# A nanobody against UPF0235 protein CM15mP3_10440

The nanobody covers a surface of two helices, neighbouring strands and their loops on UPF0235 protein CM15mP3_10440 from Candidatus Poseidoniales. The site mixes hydrophobic side chains, exposed backbone and charged residues.

Target: MEFYDCLQNTLSGAILIAVHVTPGAKHSGILGYDRWTKNLRIAVRAQAEGGKANNAVIHVLAELLNVAKSNLEITAGQRTRSKKIMISDCDIQLIKKALDRILS

Starting nanobody: QVQLQESGGGLVQSGGSLRLSCAASRNSPIFMVMGWYRQAPGNQRELVASIDIAGDTDYVDSVKGRFTISRDIAENTVYLQMNSLNPEDTAVYYCKGDRSVNIREYEYWGKGTQVTVSS

Predicted complex (target, then binder):
């Protein structure tokens, strides 16, 4: 699936997911996949200020991917809308299955 | 085909309670937003309550404090607990699911369940 291109394996066995975050939305959830940037597009109700949007995006991904929040960490783009999020202790095939239910 | 099926409607006396449930068919996508709408005869369909994937909720003012929306994301199911019912709550209640938070072409509707509140 083309949208799997938002995922990258790491040598440590963790998975990176590329996302674009829109803060201040009416509802939190997935907006779609951006084929040009290869980002999963996520909206959150939280505003950008004070790390609120970052916390909200972790929550949304935890629910959608069925992973613990403690296994998710923003590793790039803490202060920007385009972010890389590391997923620890998870099989990439389970993440792909979750993306299928969301985007297919 | 994605299908939404409501249950739990019926006839209840004023002051009573009902719990509505709505389940998506097998192999349905995960909905980003689920909600309940209602339509009384002669009126337009109106939002009653919605809940998004983060668990954030919205209610129409007339049901605040009386109705509670909840969902089970894994089962792709949404519920509406309706307490302190009054005759003005009489309507057909429809379940709605949205695949994306901002794209109306991905919205899905149930067929509705009748709620009738008698004096």
């Amino acid at each position: 699936m083309e949208f799997y291109d938002c995922l990258q394996n790491t040598l440590s066995g963790a998975i990176l997911i590329a996302v674009h975050v829109t803060p201040g939305a009416k509802h939190s959830g997935i907006l779609g996949y951006d084929r040009w940037t290869k980002n999963l597009r996520i909206a959150v109700r939280a505003q950008a200020e004070g790390g609120k949007a970052n916390n909200a995006v972790i929550h949304v991904l935890a629910e959608l991917l069925n992973v613990a929040k403690s296994n998710l960490e923003i590793t790039a783009g803490q202060r920007t809308r385009s972010k890389k999020i590391m997923i620890s202790d998870c099989d990439i095939q389970l993440i792909k299955k979750a993306l299928d239910r969301i985007l297919s | 085909q994605v299908q939404l099926q409501e249950s739990g409607g019926g006839l209840v006396q004023s002051g009573g309670s009902l719990r509505l449930s709505c389940a998506a068919s097998r192999n349905s996508p995960i909905f980003m937003v689920m909600g309940w709408y209602r339509q009384a005869p002669g009126n337009q369909r109106e939002l009653v309550a919605s809940i998004d994937i983060a668990g954030d909720t919205d209610y129409v003012d007339s049901v605040k404090g009386r109705f509670t929306i909840s969902r089970d994301i894994a089962e792709n199911t949404v519920y509406l607990q309706m307490n302190s019912l009054n005759p003005e709550d009489t309507a057909v209640y429809y379940c709605k699911g949205d695949r994306s938070v901002n794209i109306r072409e991905y919205e899905y509707w149930g067929k509705g369940t009748q709620v009738t509140v008698s004096s």

All structures and binding outcomes here come from computation, not measurement. Numbering is sequential along each chain, with no antibody scheme. Each step mutates the nanobody and is compared with the parent, the best design so far.

## 1. D52E and T57S

With D52E and T57S in CDR2, computed binding goes down sharply. Binder D52 rests against target S28 and hydrogen-bonds to its backbone. The longer glutamate keeps that bond, adding another to target H27 and a salt bridge to target R45, while position 57 loses a faint contact. CDR3 loses contacts with target G29 and L31, which may outweigh the gains.

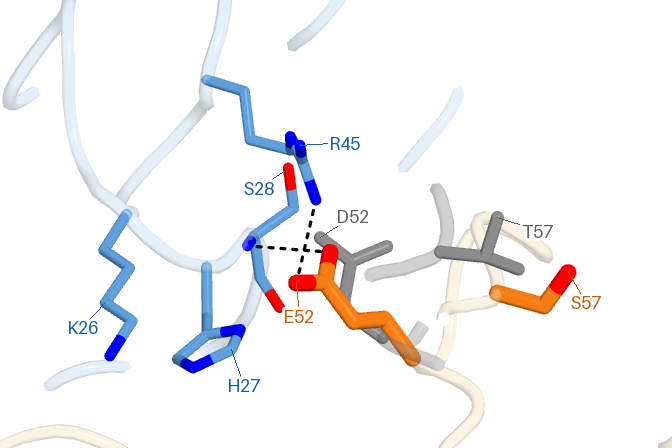
D52E and T57S near target H27, S28 and R45, with old side chains gray, new ones orange and target residues blue. Only one of the repeated predictions is pictured each time, with dashes for its possible hydrogen bonds; the text counts only contacts that most of the models share.

## 2. V101Y and N102M

The CDR3 pair V101Y and N102M scores below the parent. Valine lay against target H27, G29 and L31, whereas tyrosine meets target G32 and L103, and methionine only grazes target L31. Binder S100 loses both hydrogen bonds to the target strand, a plausible cost.

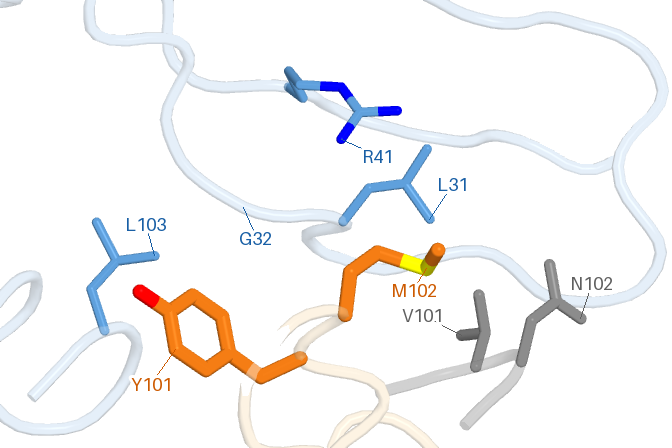
V101Y and N102M near target L31, G32 and L103, with the old binder overlaid on the new pose.

## 3. A54V and V101L

A54V in CDR2 and V101L in CDR3 leave computed binding about level, so the parent stays. Position 54 trades a backbone hydrogen bond to target H59 for packing against H59 and V60. Leucine adds contact with target S28 and a backbone bond to target I30, but binder M32 and D52 each lose some packing.

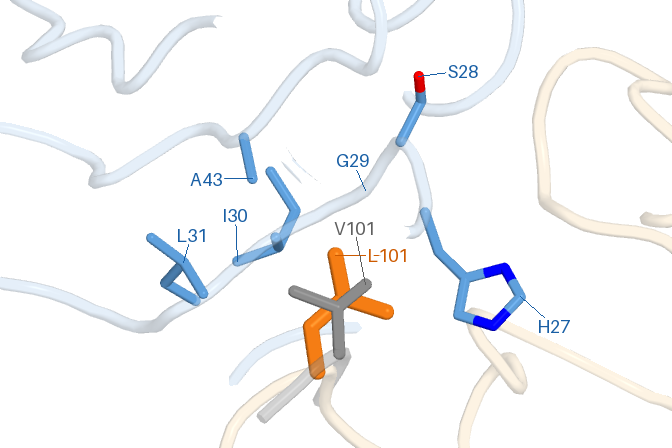
V101L beside target H27 through L31.

## 4. I53G and R99Y

Combining I53G in CDR2 with R99Y in CDR3 scores about the same as the parent, and neither is kept. Glycine gives up hydrophobic contact with target V60 and L64 but bonds to the backbone of target S28. Position 99 switches its hydrogen bond from the backbone of target S104 to that of I102. Gains and losses may cancel.

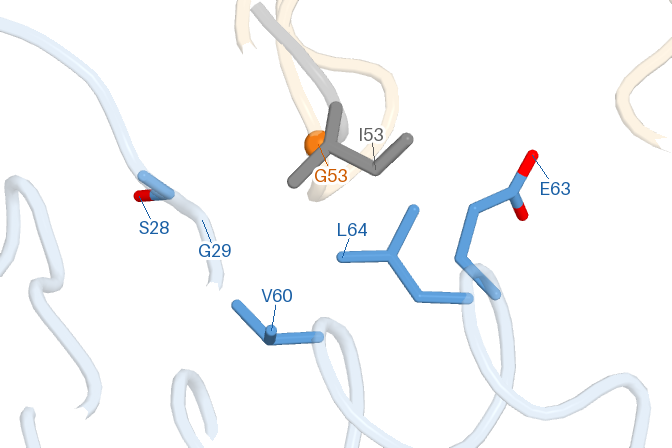
I53G near target S28, V60 and L64.

## 5. D52T

On its own, D52T in CDR2 scores far below the parent. The variant has no reliably modelled pose, so its contacts cannot explain the drop. Neutral, branched threonine may be a poor substitute for aspartate against the backbone of target S28.

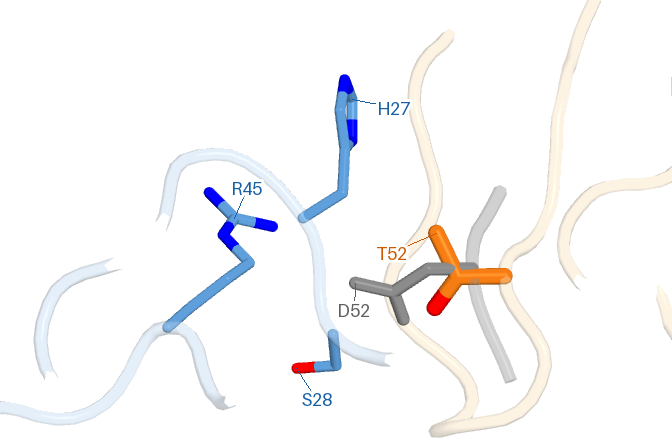
D52T near target H27, S28 and R45.

## 6. I30Q

Computed binding is essentially unchanged by I30Q in CDR1, which is not kept. The backbone-to-backbone bond with target R101 survives, as suits a contact that needs no particular side chain. Glutamine adds a hydrogen bond to that arginine and contact with target I102, without evident benefit.

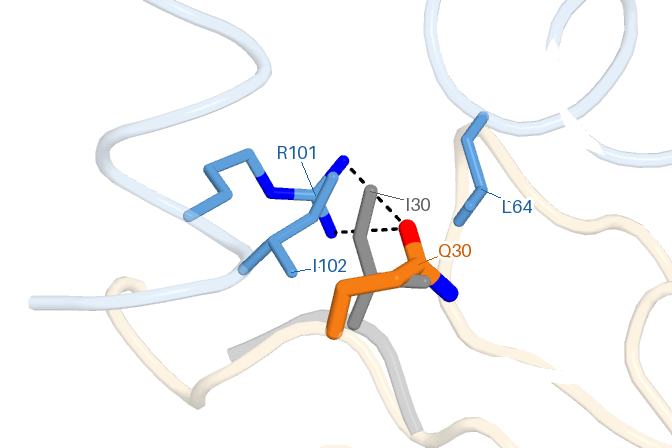
I30Q near target L64, R101 and I102.

## 7. V101L and I103G

With V101L and I103G in CDR3, computed binding goes up, and both carry forward. Position 101 leaves target H27, G29 and L31 for a hydrophobic partner, target L103. Glycine sheds only a marginal contact, while binder M32 and I53 gain contacts with target S28. V101L brought no net gain in step 3, so glycine's flexibility may help the loop settle differently, though neither mutation is tested alone.

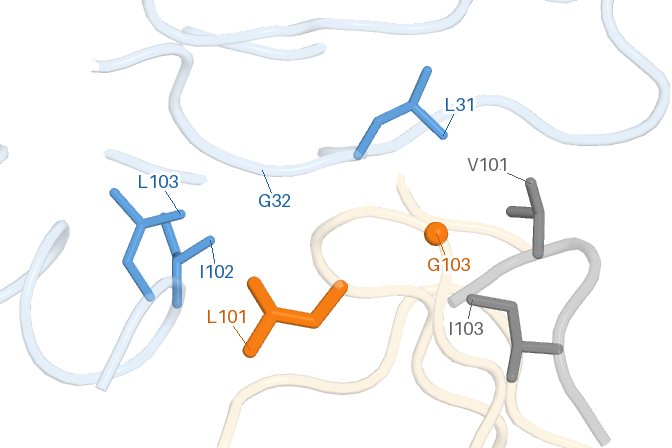
V101L and I103G near target L31 and L103, with the old binder overlaid on the new pose.

## 8. P29Y and R99T

P29Y in CDR1 plus R99T in CDR3 scores far below the new parent. Binder R99 hydrogen-bonds to the backbone of target I102 and S104, at the chain's end, and threonine appears too short to reach. Tyrosine, like the proline before it, only brushes the target. The lost bonds are a likely cause, but the mutations cannot be separated.

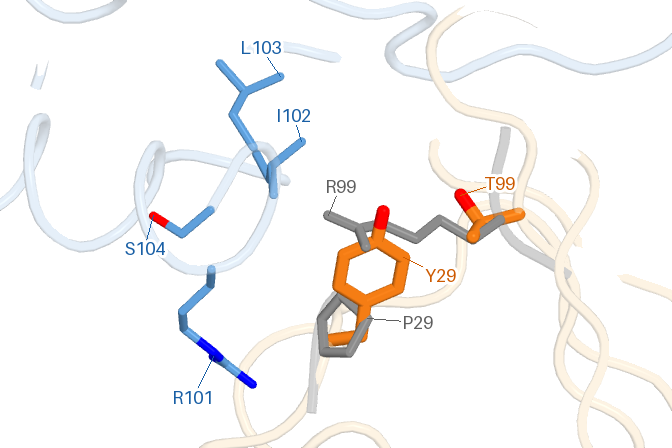
P29Y and R99T beside target R101 through S104.

## 9. S28G and R99E

After S28G in CDR1 and R99E in CDR3, computed binding goes down steeply. Binder position 28 skims target R101 either way, while glutamate holds no lasting contact. It cannot donate hydrogen bonds to backbone carbonyls as arginine does, which again suggests that those bonds matter.

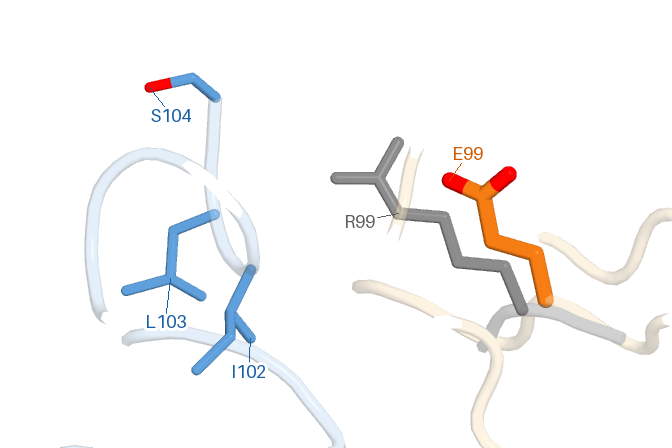
R99E near target I102, L103 and S104.

## 10. I53V and A54V

Together, I53V and A54V in CDR2 score above the parent and are both kept. Position 53 retains target L64 but loses target G29, V60 and the backbone bond to S28. Binder V54 packs against target H59 and V60 in place of a hydrogen bond. A54V gave no net gain in step 3, so it may cover this helix better beside a smaller neighbour or with the altered CDR3.

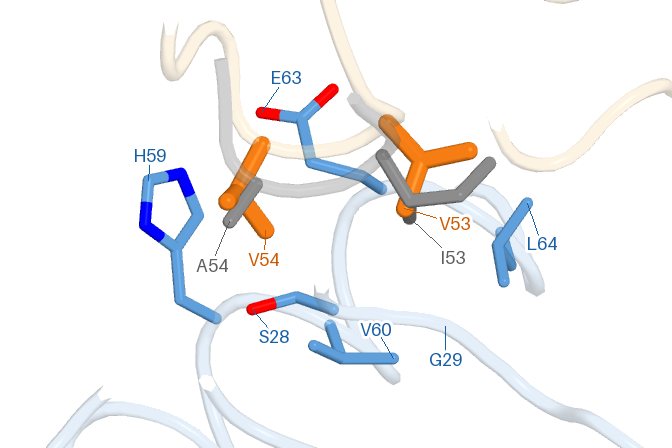
I53V and A54V near target H59, V60 and L64.

## 11. G55S

G55S in CDR2 makes no real difference to computed binding, and glycine stays. Neither residue steadily touches the target, so the added hydroxyl has no apparent partner there.

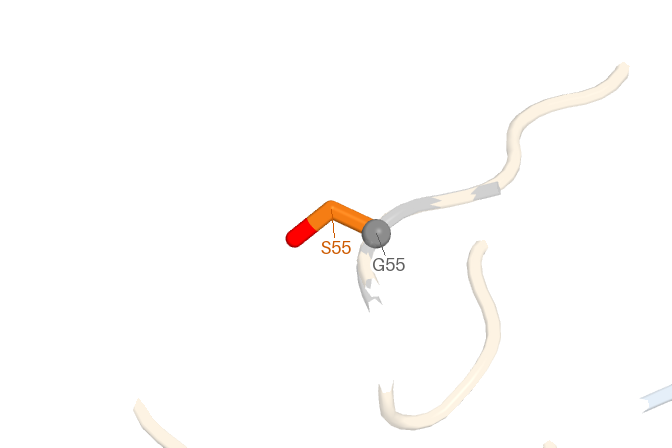
G55S, with no target residue close enough to draw.

## 12. S100A and L101S

The CDR3 mutations S100A and L101S send computed binding far down. Position 100 remains in light contact with target I30 and L31. Small, polar serine at 101 loses the packing against target L103, and binder R99 loses its bond to target I102. The leucine may therefore help hold the loop in place.

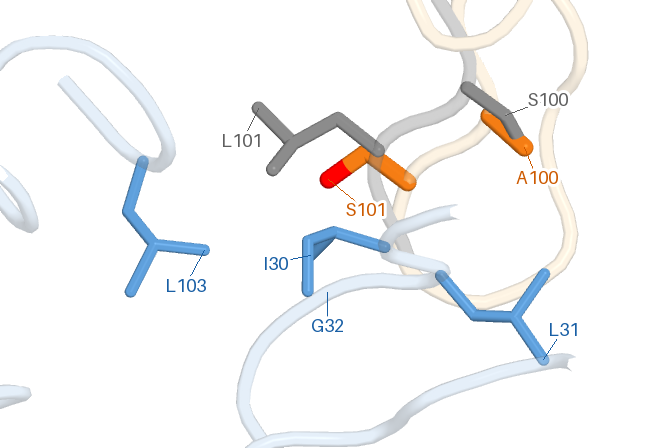
S100A and L101S near target I30, L31 and L103.

## 13. D52E and S100D

Pairing D52E in CDR2 with S100D in CDR3 scores below the parent. Binder D52 makes only slight contacts in this parent, whereas glutamate again bonds to target H27 and R45. The new aspartate at 100 settles against target L31. These added contacts do not explain the decline, although placing a charge against leucine could be costly.

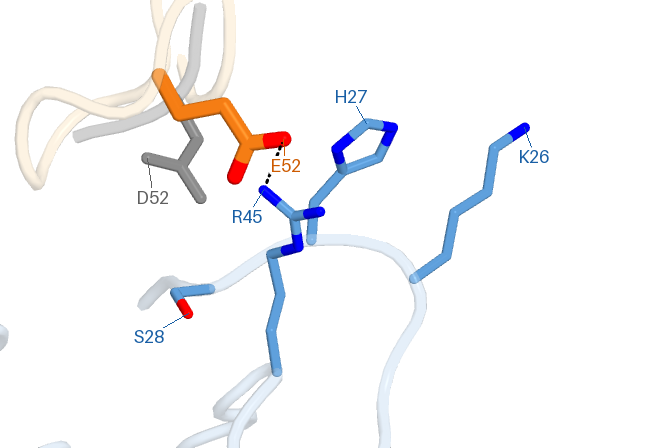
D52E near target H27, S28 and R45.

## 14. F31L

Computed binding goes up with F31L in CDR1, which joins the parent. Neither side chain makes steady contact with the target. However, binder M32 now packs against target I102, and binder S100 against target L31. The effect seems indirect, perhaps because the smaller residue lets the loops sit closer.

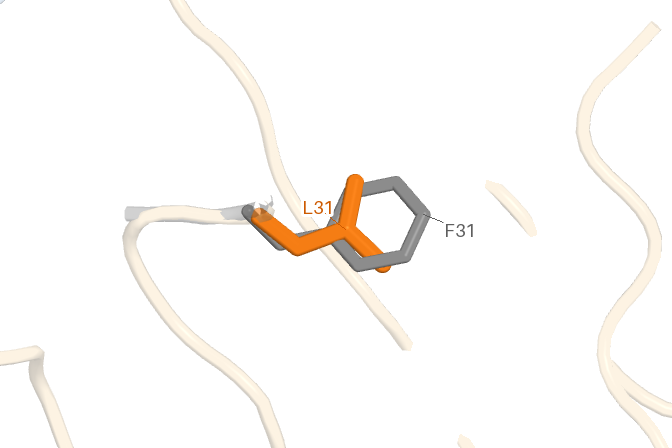
F31L, with no target residue near enough to show.

## 15. D52A and N102Q

D52A in CDR2 with N102Q in CDR3 scores far below the parent. Alanine cannot make aspartate's hydrogen bond to the backbone of target S28. Glutamine preserves asparagine's contacts with target L31, G32 and Y33 but loses its bond to target R41. The packing gained in step 14 also disappears, and either mutation could be responsible.

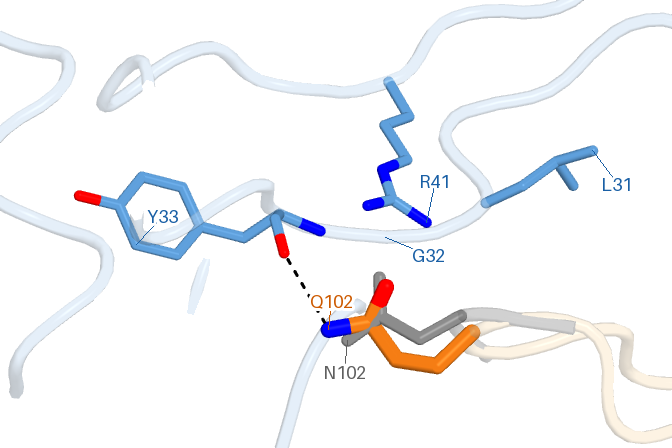
N102Q near target L31, G32, Y33 and R41.

## 16. I30L

With I30L in CDR1, computed binding goes down. Leucine keeps the backbone bond to target R101 and the packing against target R101 and I102, so local contacts offer no explanation. Elsewhere, binder N102 loses its bond to target R41, possibly through a small shift in pose.

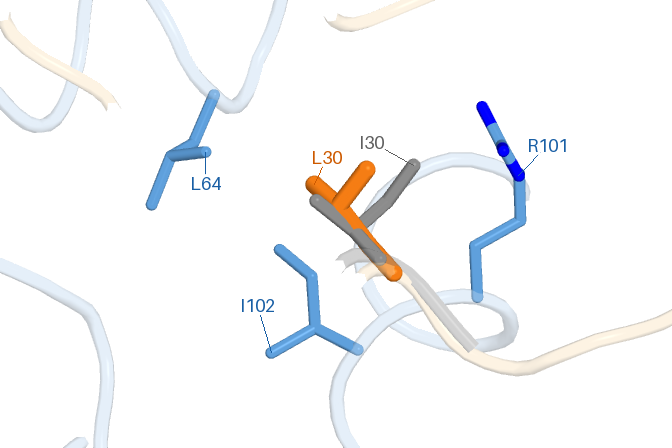
I30L near target L64, R101 and I102.

## The final design and what the target wants

The best design comes from step 14 and carries F31L, I53V, A54V, V101L and I103G. It scores far above the start, with a confidently predicted interface.

Final nanobody: QVQLQESGGGLVQSGGSLRLSCAASRNSPILMVMGWYRQAPGNQRELVASIDVVGDTDYVDSVKGRFTISRDIAENTVYLQMNSLNPEDTAVYYCKGDRSLNGREYEYWGKGTQVTVSS

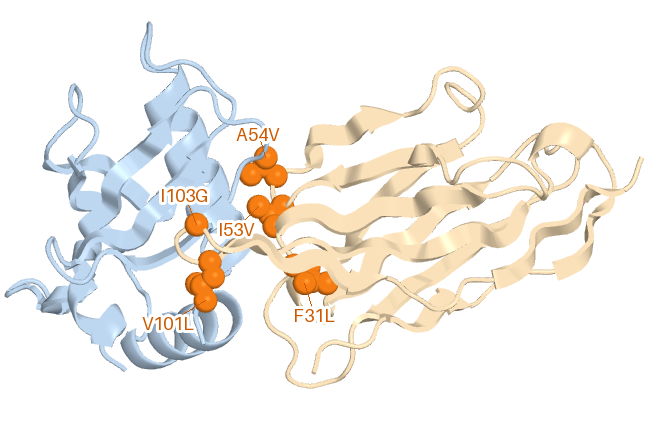
The final complex, with the target pale blue, the binder pale orange and side chains that differ from the start as orange spheres.

The predictions favor moderately sized hydrophobic side chains against the target's helices: binder V53 and V54 over target H59, V60 and L64, binder I30 and M32 against target I102, and binder L101 against target L103. They also favor leucine at binder position 31, outside the direct interface, and glycine at 103 together with L101.

The favored polar residues bond to exposed target backbone. Binder D52 reaches target S28, and binder R99 reaches target I102 and S104. Binder N102 pairs with the strand at target L31 and Y33 and also bonds to target R41.

The predictions argue against replacing binder D52, since every such variant scores lower, though only threonine is tested alone. Paired mutations also caution against a small polar residue at binder position 101, longer replacements for binder N102, and a residue at 99 that cannot reach and donate a hydrogen bond. Even leucine for binder I30 lowers computed binding, and an extra salt bridge is no guarantee of raising it.